Student: The target is a pentatricopeptide repeat-containing protein from Ceratopteris richardii: MVDAGQVEKAFSVFEDGKKIYKDLMMSIMIDGLGRARKFEEAMNLLKEMKNRGIQPDVVVFNSLIARLCKGGEGEEALDLYQNMASYGCKPNRITRDILNTS

The starting nanobody is: QVQLVESGGGVVQAGGSLRLSCAASGSLSNISSMAWYRQAPGNVRRLVAAIDAETGAPNYEDSVRGRFTISRDNAENTVSLQMNSLKPEDTAIYYCNVRQRTGRKWRTSSSWGQGTQVTVSS

A model of the two together, with the target as the first chain:
């Protein structure tokens, strides 16, 4: 018989594992959407990660920013860069290099 | 249409401080972010600091982190940059930037000031 405290701990571990899996899947989907030039969909998914408390990796941002620049969406790339902190993500040297060569 | 007027630039000795201010006027709805950029002679314009309009979250270039502080006045039309421990490499024209959403939630555009010179002497 599992008491209420043990059940709560089990749900916490299960939810953590489910969250990690969803984080990876959302990042893969954002990259795929950016590759397909479906930028509005990629941006919506990025906002969904933020709404769920999922902090995207800087690699996800760098990939999307680069694809936005190449796709003629430079203003949106700058907007994303300027607001990375609101997603809990800090730009790195690669982020800045992408914007400086665009 | 948005108009941005920078002030507070000047000449200061290394180690000194300056406070830049940017007064924004005009159509200020749907602001996504406010920022400061700088351009040194012979170089491209680069982000120094930005502040998210909804969350207030700041974003700083690594070389200014801990020395510079971006803030937005609660009277809502001014963004400021407090610059401490200034170095000769901070010498540049500093530009104010306001970014606004222009229709669809993910699309934006920029408005720019005319720039203010900051010169840090050794």

Tutor: All the structures and binding effects here are predictions, not measurements.

Student: Numbering sequentially along each chain, would T108I/S110D in the binder's CDR3 loop tighten or loosen its grip? The starting design has no reliable pose to supply contacts.

Tutor: Loosen it, the predictions say. The pose stays uncertain, so contacts can't explain why.

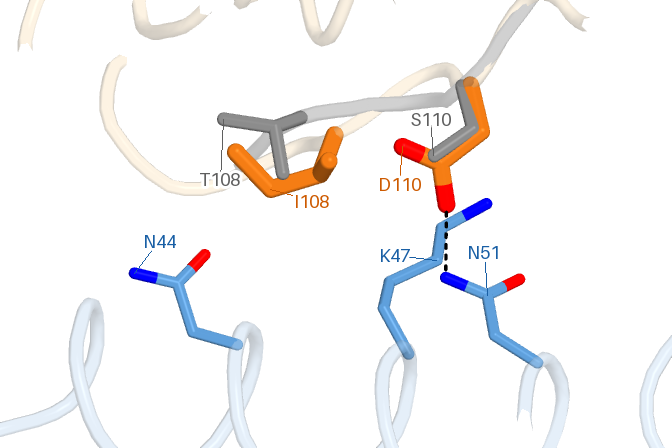
T108I/S110D is overlaid near target N44, K47 and N51, with old side chains gray, new ones orange and target residues blue. Dashes in these pictures mark polar contacts in a single prediction; the discussion ignores those that don't recur across predictions.

Student: Does S33G, in CDR1, strengthen the starting design's hold?

Tutor: No, predicted binding gets weaker, again without a trustworthy pose.

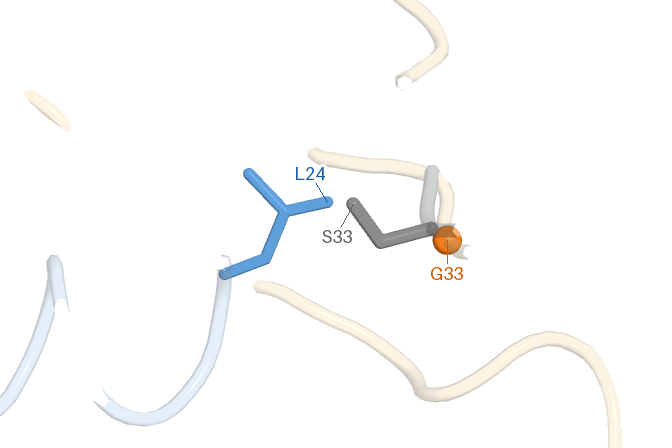
S33G is overlaid near target L24.

Student: Would it bind better or worse after D52K/R104G, in CDR2 and CDR3?

Tutor: Worse, as modelled. Placement remains unresolved, and the starting design stays.

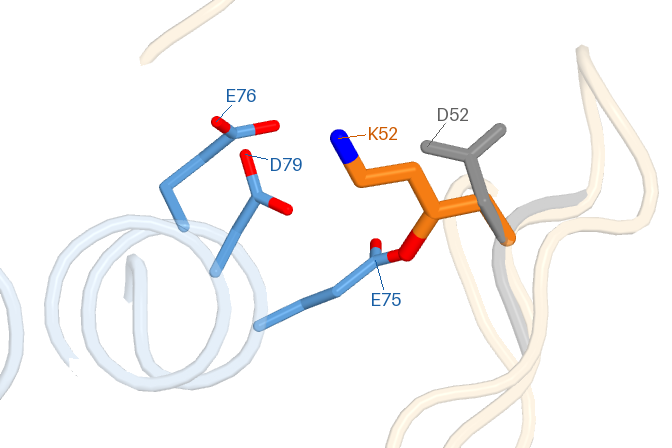
D52K is overlaid near target E75, E76 and D79.

Student: Were the binder to carry R99M in CDR3, how would it fare?

Tutor: Likely far better. A confident pose appears, with M99 against target L78 and D79. A flexible, uncharged side chain probably suits that leucine better than arginine does. R99M is carried forward.

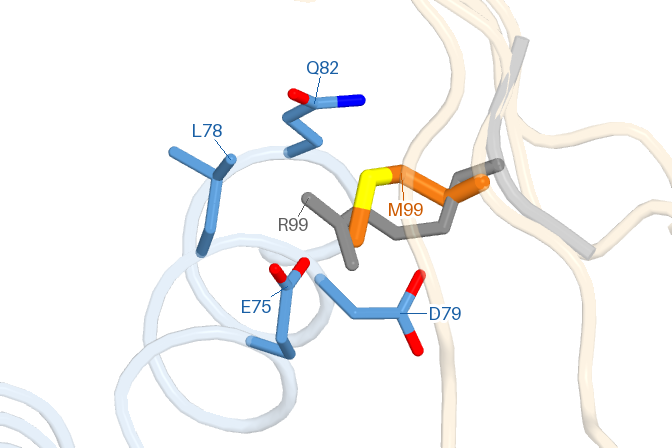
R99M is shown with target E75, L78, D79 and Q82.

Student: Binder S32 in CDR1 hydrogen-bonds to target D79 and N83. I'm curious whether S32R leaves the target bound more firmly.

Tutor: No, far less firmly, by prediction, and the pose becomes uncertain. Despite the nearby acid, arginine may be too long for serine's place.

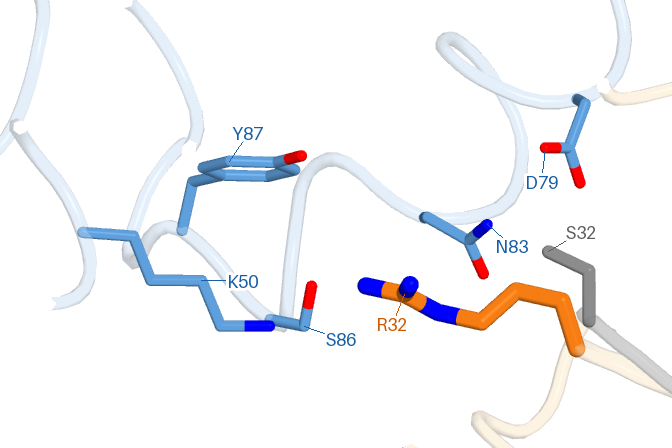
S32R is overlaid near target K50, D79, N83, S86 and Y87.

Student: Would S29F/T55D tighten or loosen the grip? S29 in CDR1 has no consistent partner, while T55 in CDR2 rests against target S86.

Tutor: Loosen it greatly, as computed. No dependable pose remains, and this round can't separate the two replacements.

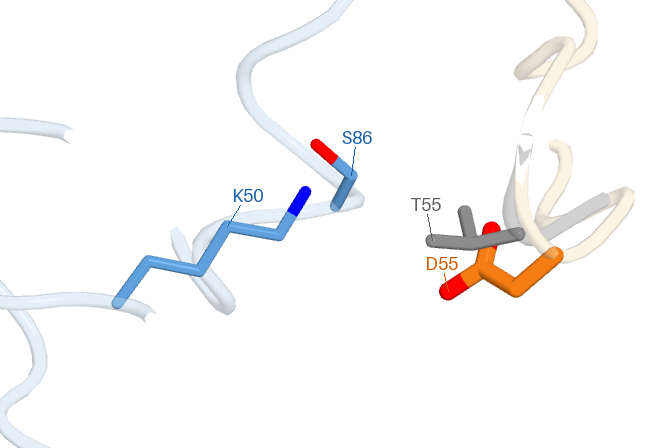
T55D is overlaid near target K50 and S86.

Student: In CDR3, R107 forms salt bridges with target E73 and E76, while T108 hydrogen-bonds to target E75 and E76 and touches D79. Does R107P/T108W strengthen the hold?

Tutor: No, predicted binding gets much weaker, with no clear placement. Proline removes the charge and restricts the backbone, and tryptophan adds bulk; either could be responsible.

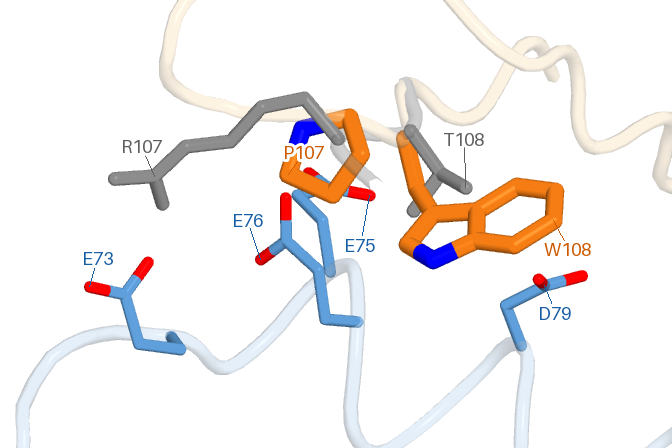
R107P/T108W is overlaid near target E73, E75, E76 and D79.

Student: Binder A35 grazes target Q82, and binder A57 lies against target A85 and S86. Would binding be better or worse after A35L/A57V?

Tutor: Far worse, as modelled, and the pose is unresolved. Perhaps at least one of these positions lacks room for a branched side chain.

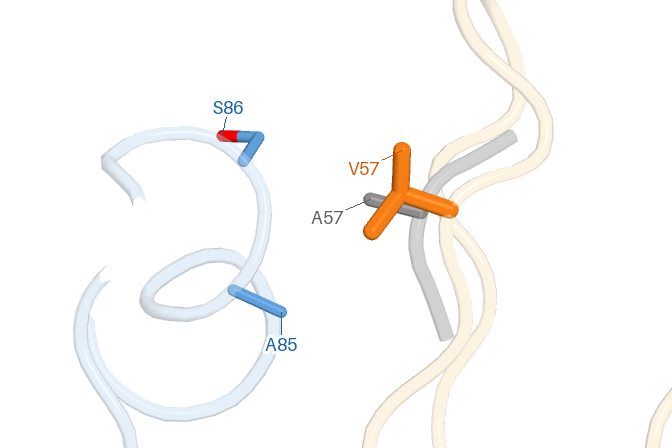
A57V is overlaid near target A85 and S86.

Student: Binder A50 touches target Q82, and binder N97 hydrogen-bonds to it. How would A50S/N97D fare against the best design so far?

Tutor: Likely far worse, with no reliable pose. Aspartate loses asparagine's hydrogen-bond donor and may bury a charge, though the serine could also contribute.

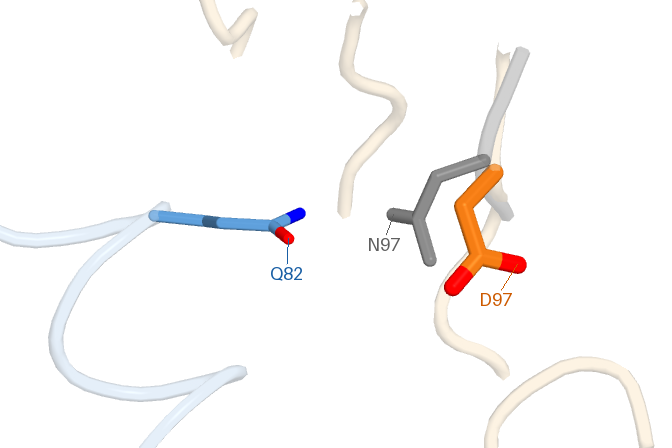
N97D is overlaid near target Q82.

Student: I'd like to know whether P58V/S109K holds the target more firmly. Binder P58 and S109 only brush target A85 and E75, respectively.

Tutor: Yes, more firmly, by prediction, so both are kept. Their contacts stay marginal, while binder N59 loses a hydrogen bond to target Y81's backbone and binder R65 stops resting on target K90. Lysine may suit its acidic surroundings, but the contacts don't explain the gain.

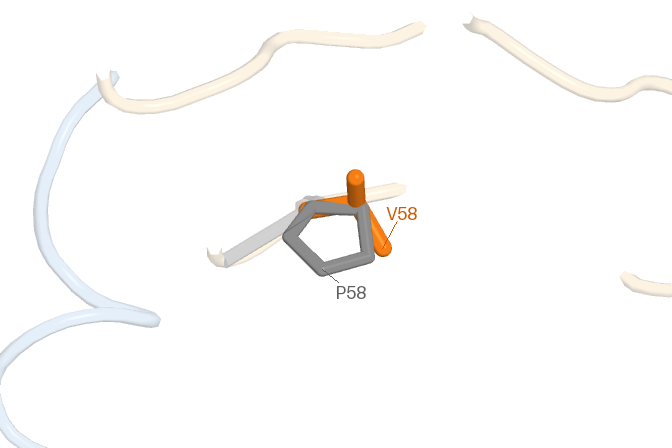
P58V is shown with no target residue close enough to draw.

Student: Would T108H tighten or loosen the grip? The threonine still meets target E75, E76 and D79.

Tutor: Loosen it, as computed. Histidine adds hydrogen bonds to target E76 and D79 but drops the one to E75's backbone. Binder R104 and R107 also lose salt bridges to target E40 and E76, respectively, which may outweigh the additions.

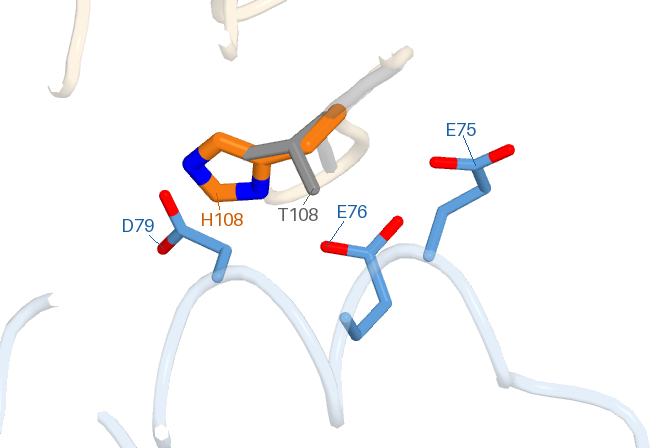
T108H is shown with target E75, E76 and D79.

Student: Does V58T strengthen the hold, given that the valine hardly reaches target A85?

Tutor: No, predicted binding stays roughly where it was. Threonine is equally peripheral, so its hydroxyl probably adds little. V58 stays.

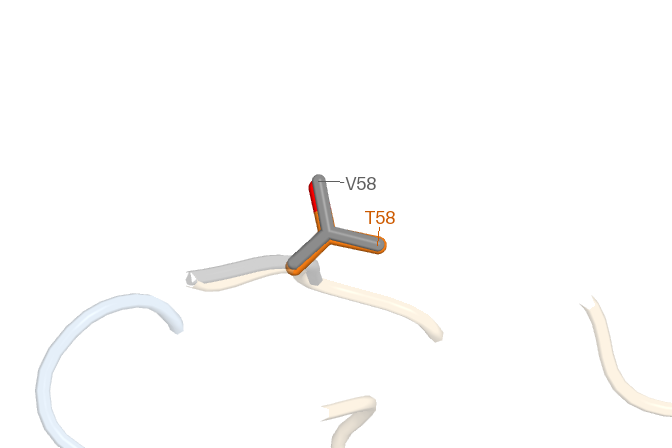
V58T is shown with no target residue close enough to draw.

Student: In CDR2, D52 hydrogen-bonds to target S86, which binder T55 also touches. Would binding be better or worse after D52A/T55D?

Tutor: Better, as modelled, and both carry forward. A52 just skims target N83 and S86, D55 hydrogen-bonds to that serine, and binder E54 and D55 both form salt bridges with target K50. T55D fares badly alongside S29F, so context matters: removing D52 may relieve crowding among acids, or the phenylalanine may be the earlier problem.

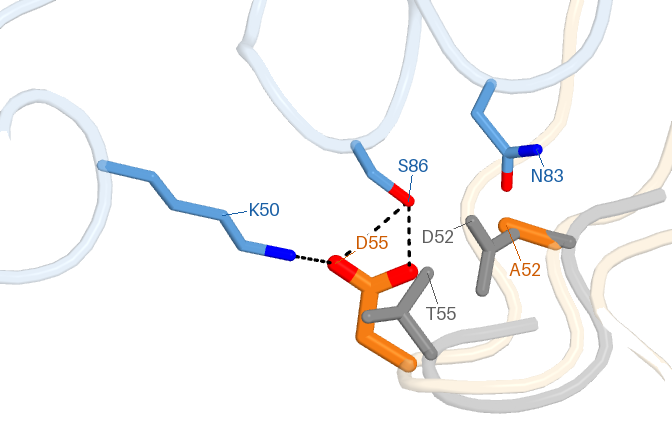
D52A/T55D is shown with target K50, N83 and S86.

Student: Binder E54 now pairs with target K50, and binder S110 hydrogen-bonds to target E75 through backbone and side chain. Were the binder to carry E54Y/S110H, how would it fare?

Tutor: Likely far worse than the best design so far. H110 keeps both bonds and touches target L78, but Y54 scarcely reaches the lysine, and binder R46 nears the like-charged target R96. The lost salt bridge is a plausible cause, though not an isolated one.

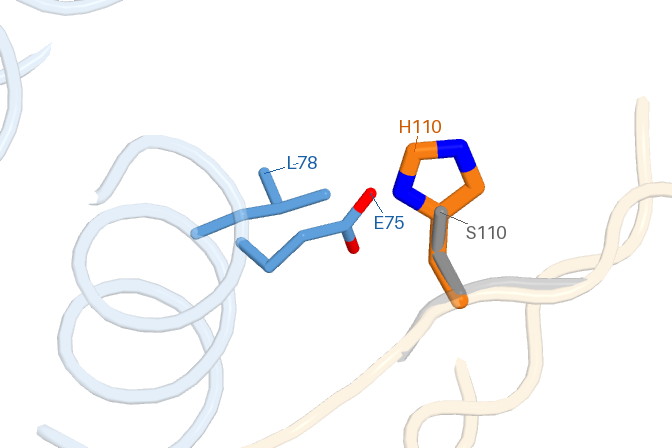
S110H is shown with target E75 and L78.

Student: Binder S33 hydrogen-bonds to target Q82, and binder M99 leans on target L78 and D79. I wonder whether S33N/M99K binds more firmly.

Tutor: No, less firmly, by prediction. N33 bonds to target D79, Q82 and N83, while K99 forms a salt bridge with target E75 but leaves L78. The extra polar contacts may not repay the cost of shedding water and losing hydrophobic packing.

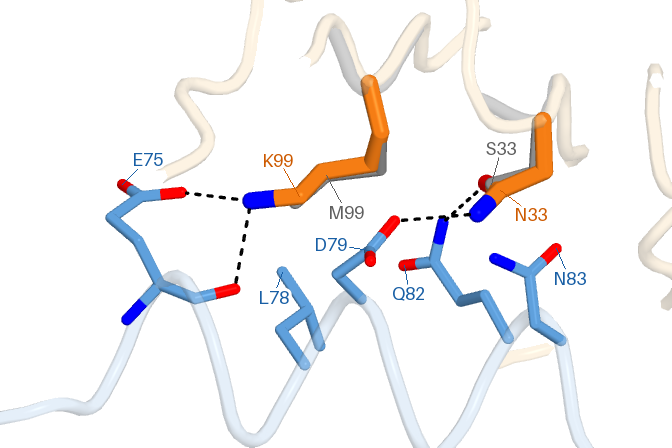
S33N/M99K is shown with target E75, L78, D79, Q82 and N83.

Student: Would S110V, removing the hydroxyl that bonds to target E75, tighten or loosen the grip?

Tutor: Neither is expected. Valine keeps the backbone bond and nestles against target E75 and L78, perhaps an even trade. S110 stays.

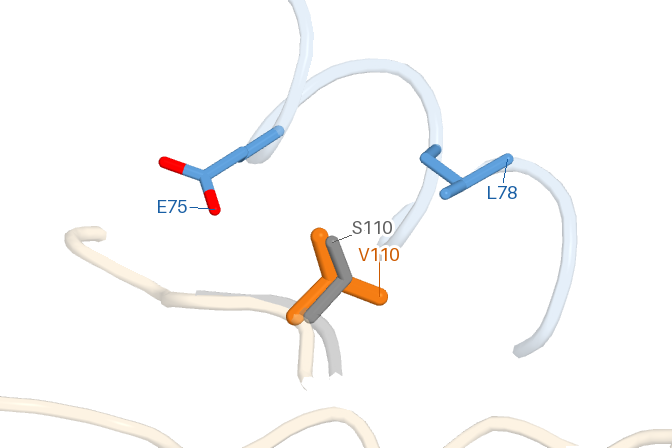
S110V is shown with target E75 and L78.

Student: Does S32Y/S110I strengthen the hold? The first serine bonds to target D79 and N83, the second to target E75.

Tutor: No, predicted binding gets weaker. Y32 loses target N83, and I110 touches target E75 and L78 without hydrogen bonds. Binder E54 also loses its salt bridge, and binder D55 its hydrogen bond to target S86, suggesting that the added bulk shifts the binder.

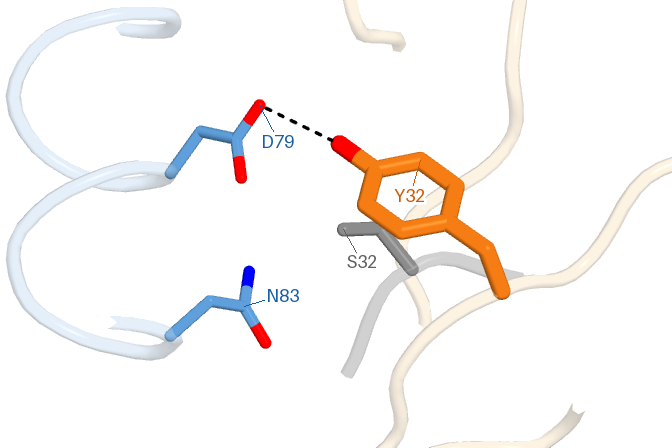
S32Y is shown with target D79 and N83.

Student: Which design is best overall?

Tutor: The one carrying D52A/T55D/P58V/R99M/S109K, which has a confident interface and is predicted to bind far better than the start: QVQLVESGGGVVQAGGSLRLSCAASGSLSNISSMAWYRQAPGNVRRLVAAIAAEDGAVNYEDSVRGRFTISRDNAENTVSLQMNSLKPEDTAIYYCNVMQRTGRKWRTKSSWGQGTQVTVSS

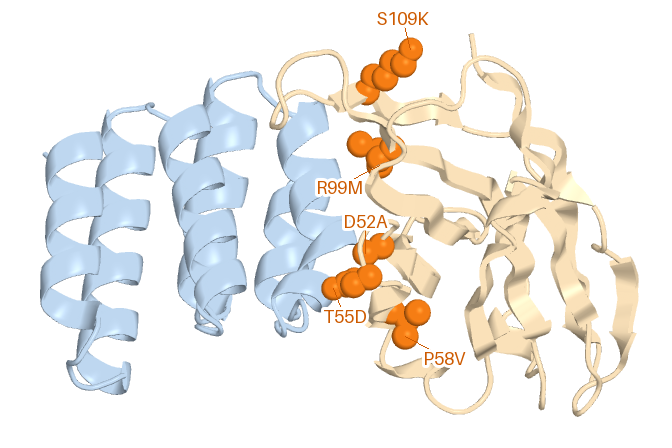
The final complex shows the target in pale blue and the binder in pale orange, with side chains that differ from the start as orange spheres.

Student: What does this target want from a binder?

Tutor: The predictions favor methionine at binder position 99, against target L78 and D79, the only replacement that helps when made alone. Around it, they favor compact hydrogen-bonding residues: binder S32 for target D79 and N83, and binder S33 and N97 for target Q82, which framework Y37 also meets.

They also favor complementary charges, with binder E54 and D55 at target K50, binder R104 at target E40, and binder R107 at target E73 and E76. Nearby, binder W106 lies across target F39 and M43, and binder T108 bonds to target E75's backbone. Binder position 110 accepts serine or valine, and 58 valine or threonine.

They disfavor bulk at binder position 32 and probably 108, and changes that sacrifice those salt bridges. Enlarging binder A35 and A57 together also fares badly. More contacts alone don't ensure better predicted binding.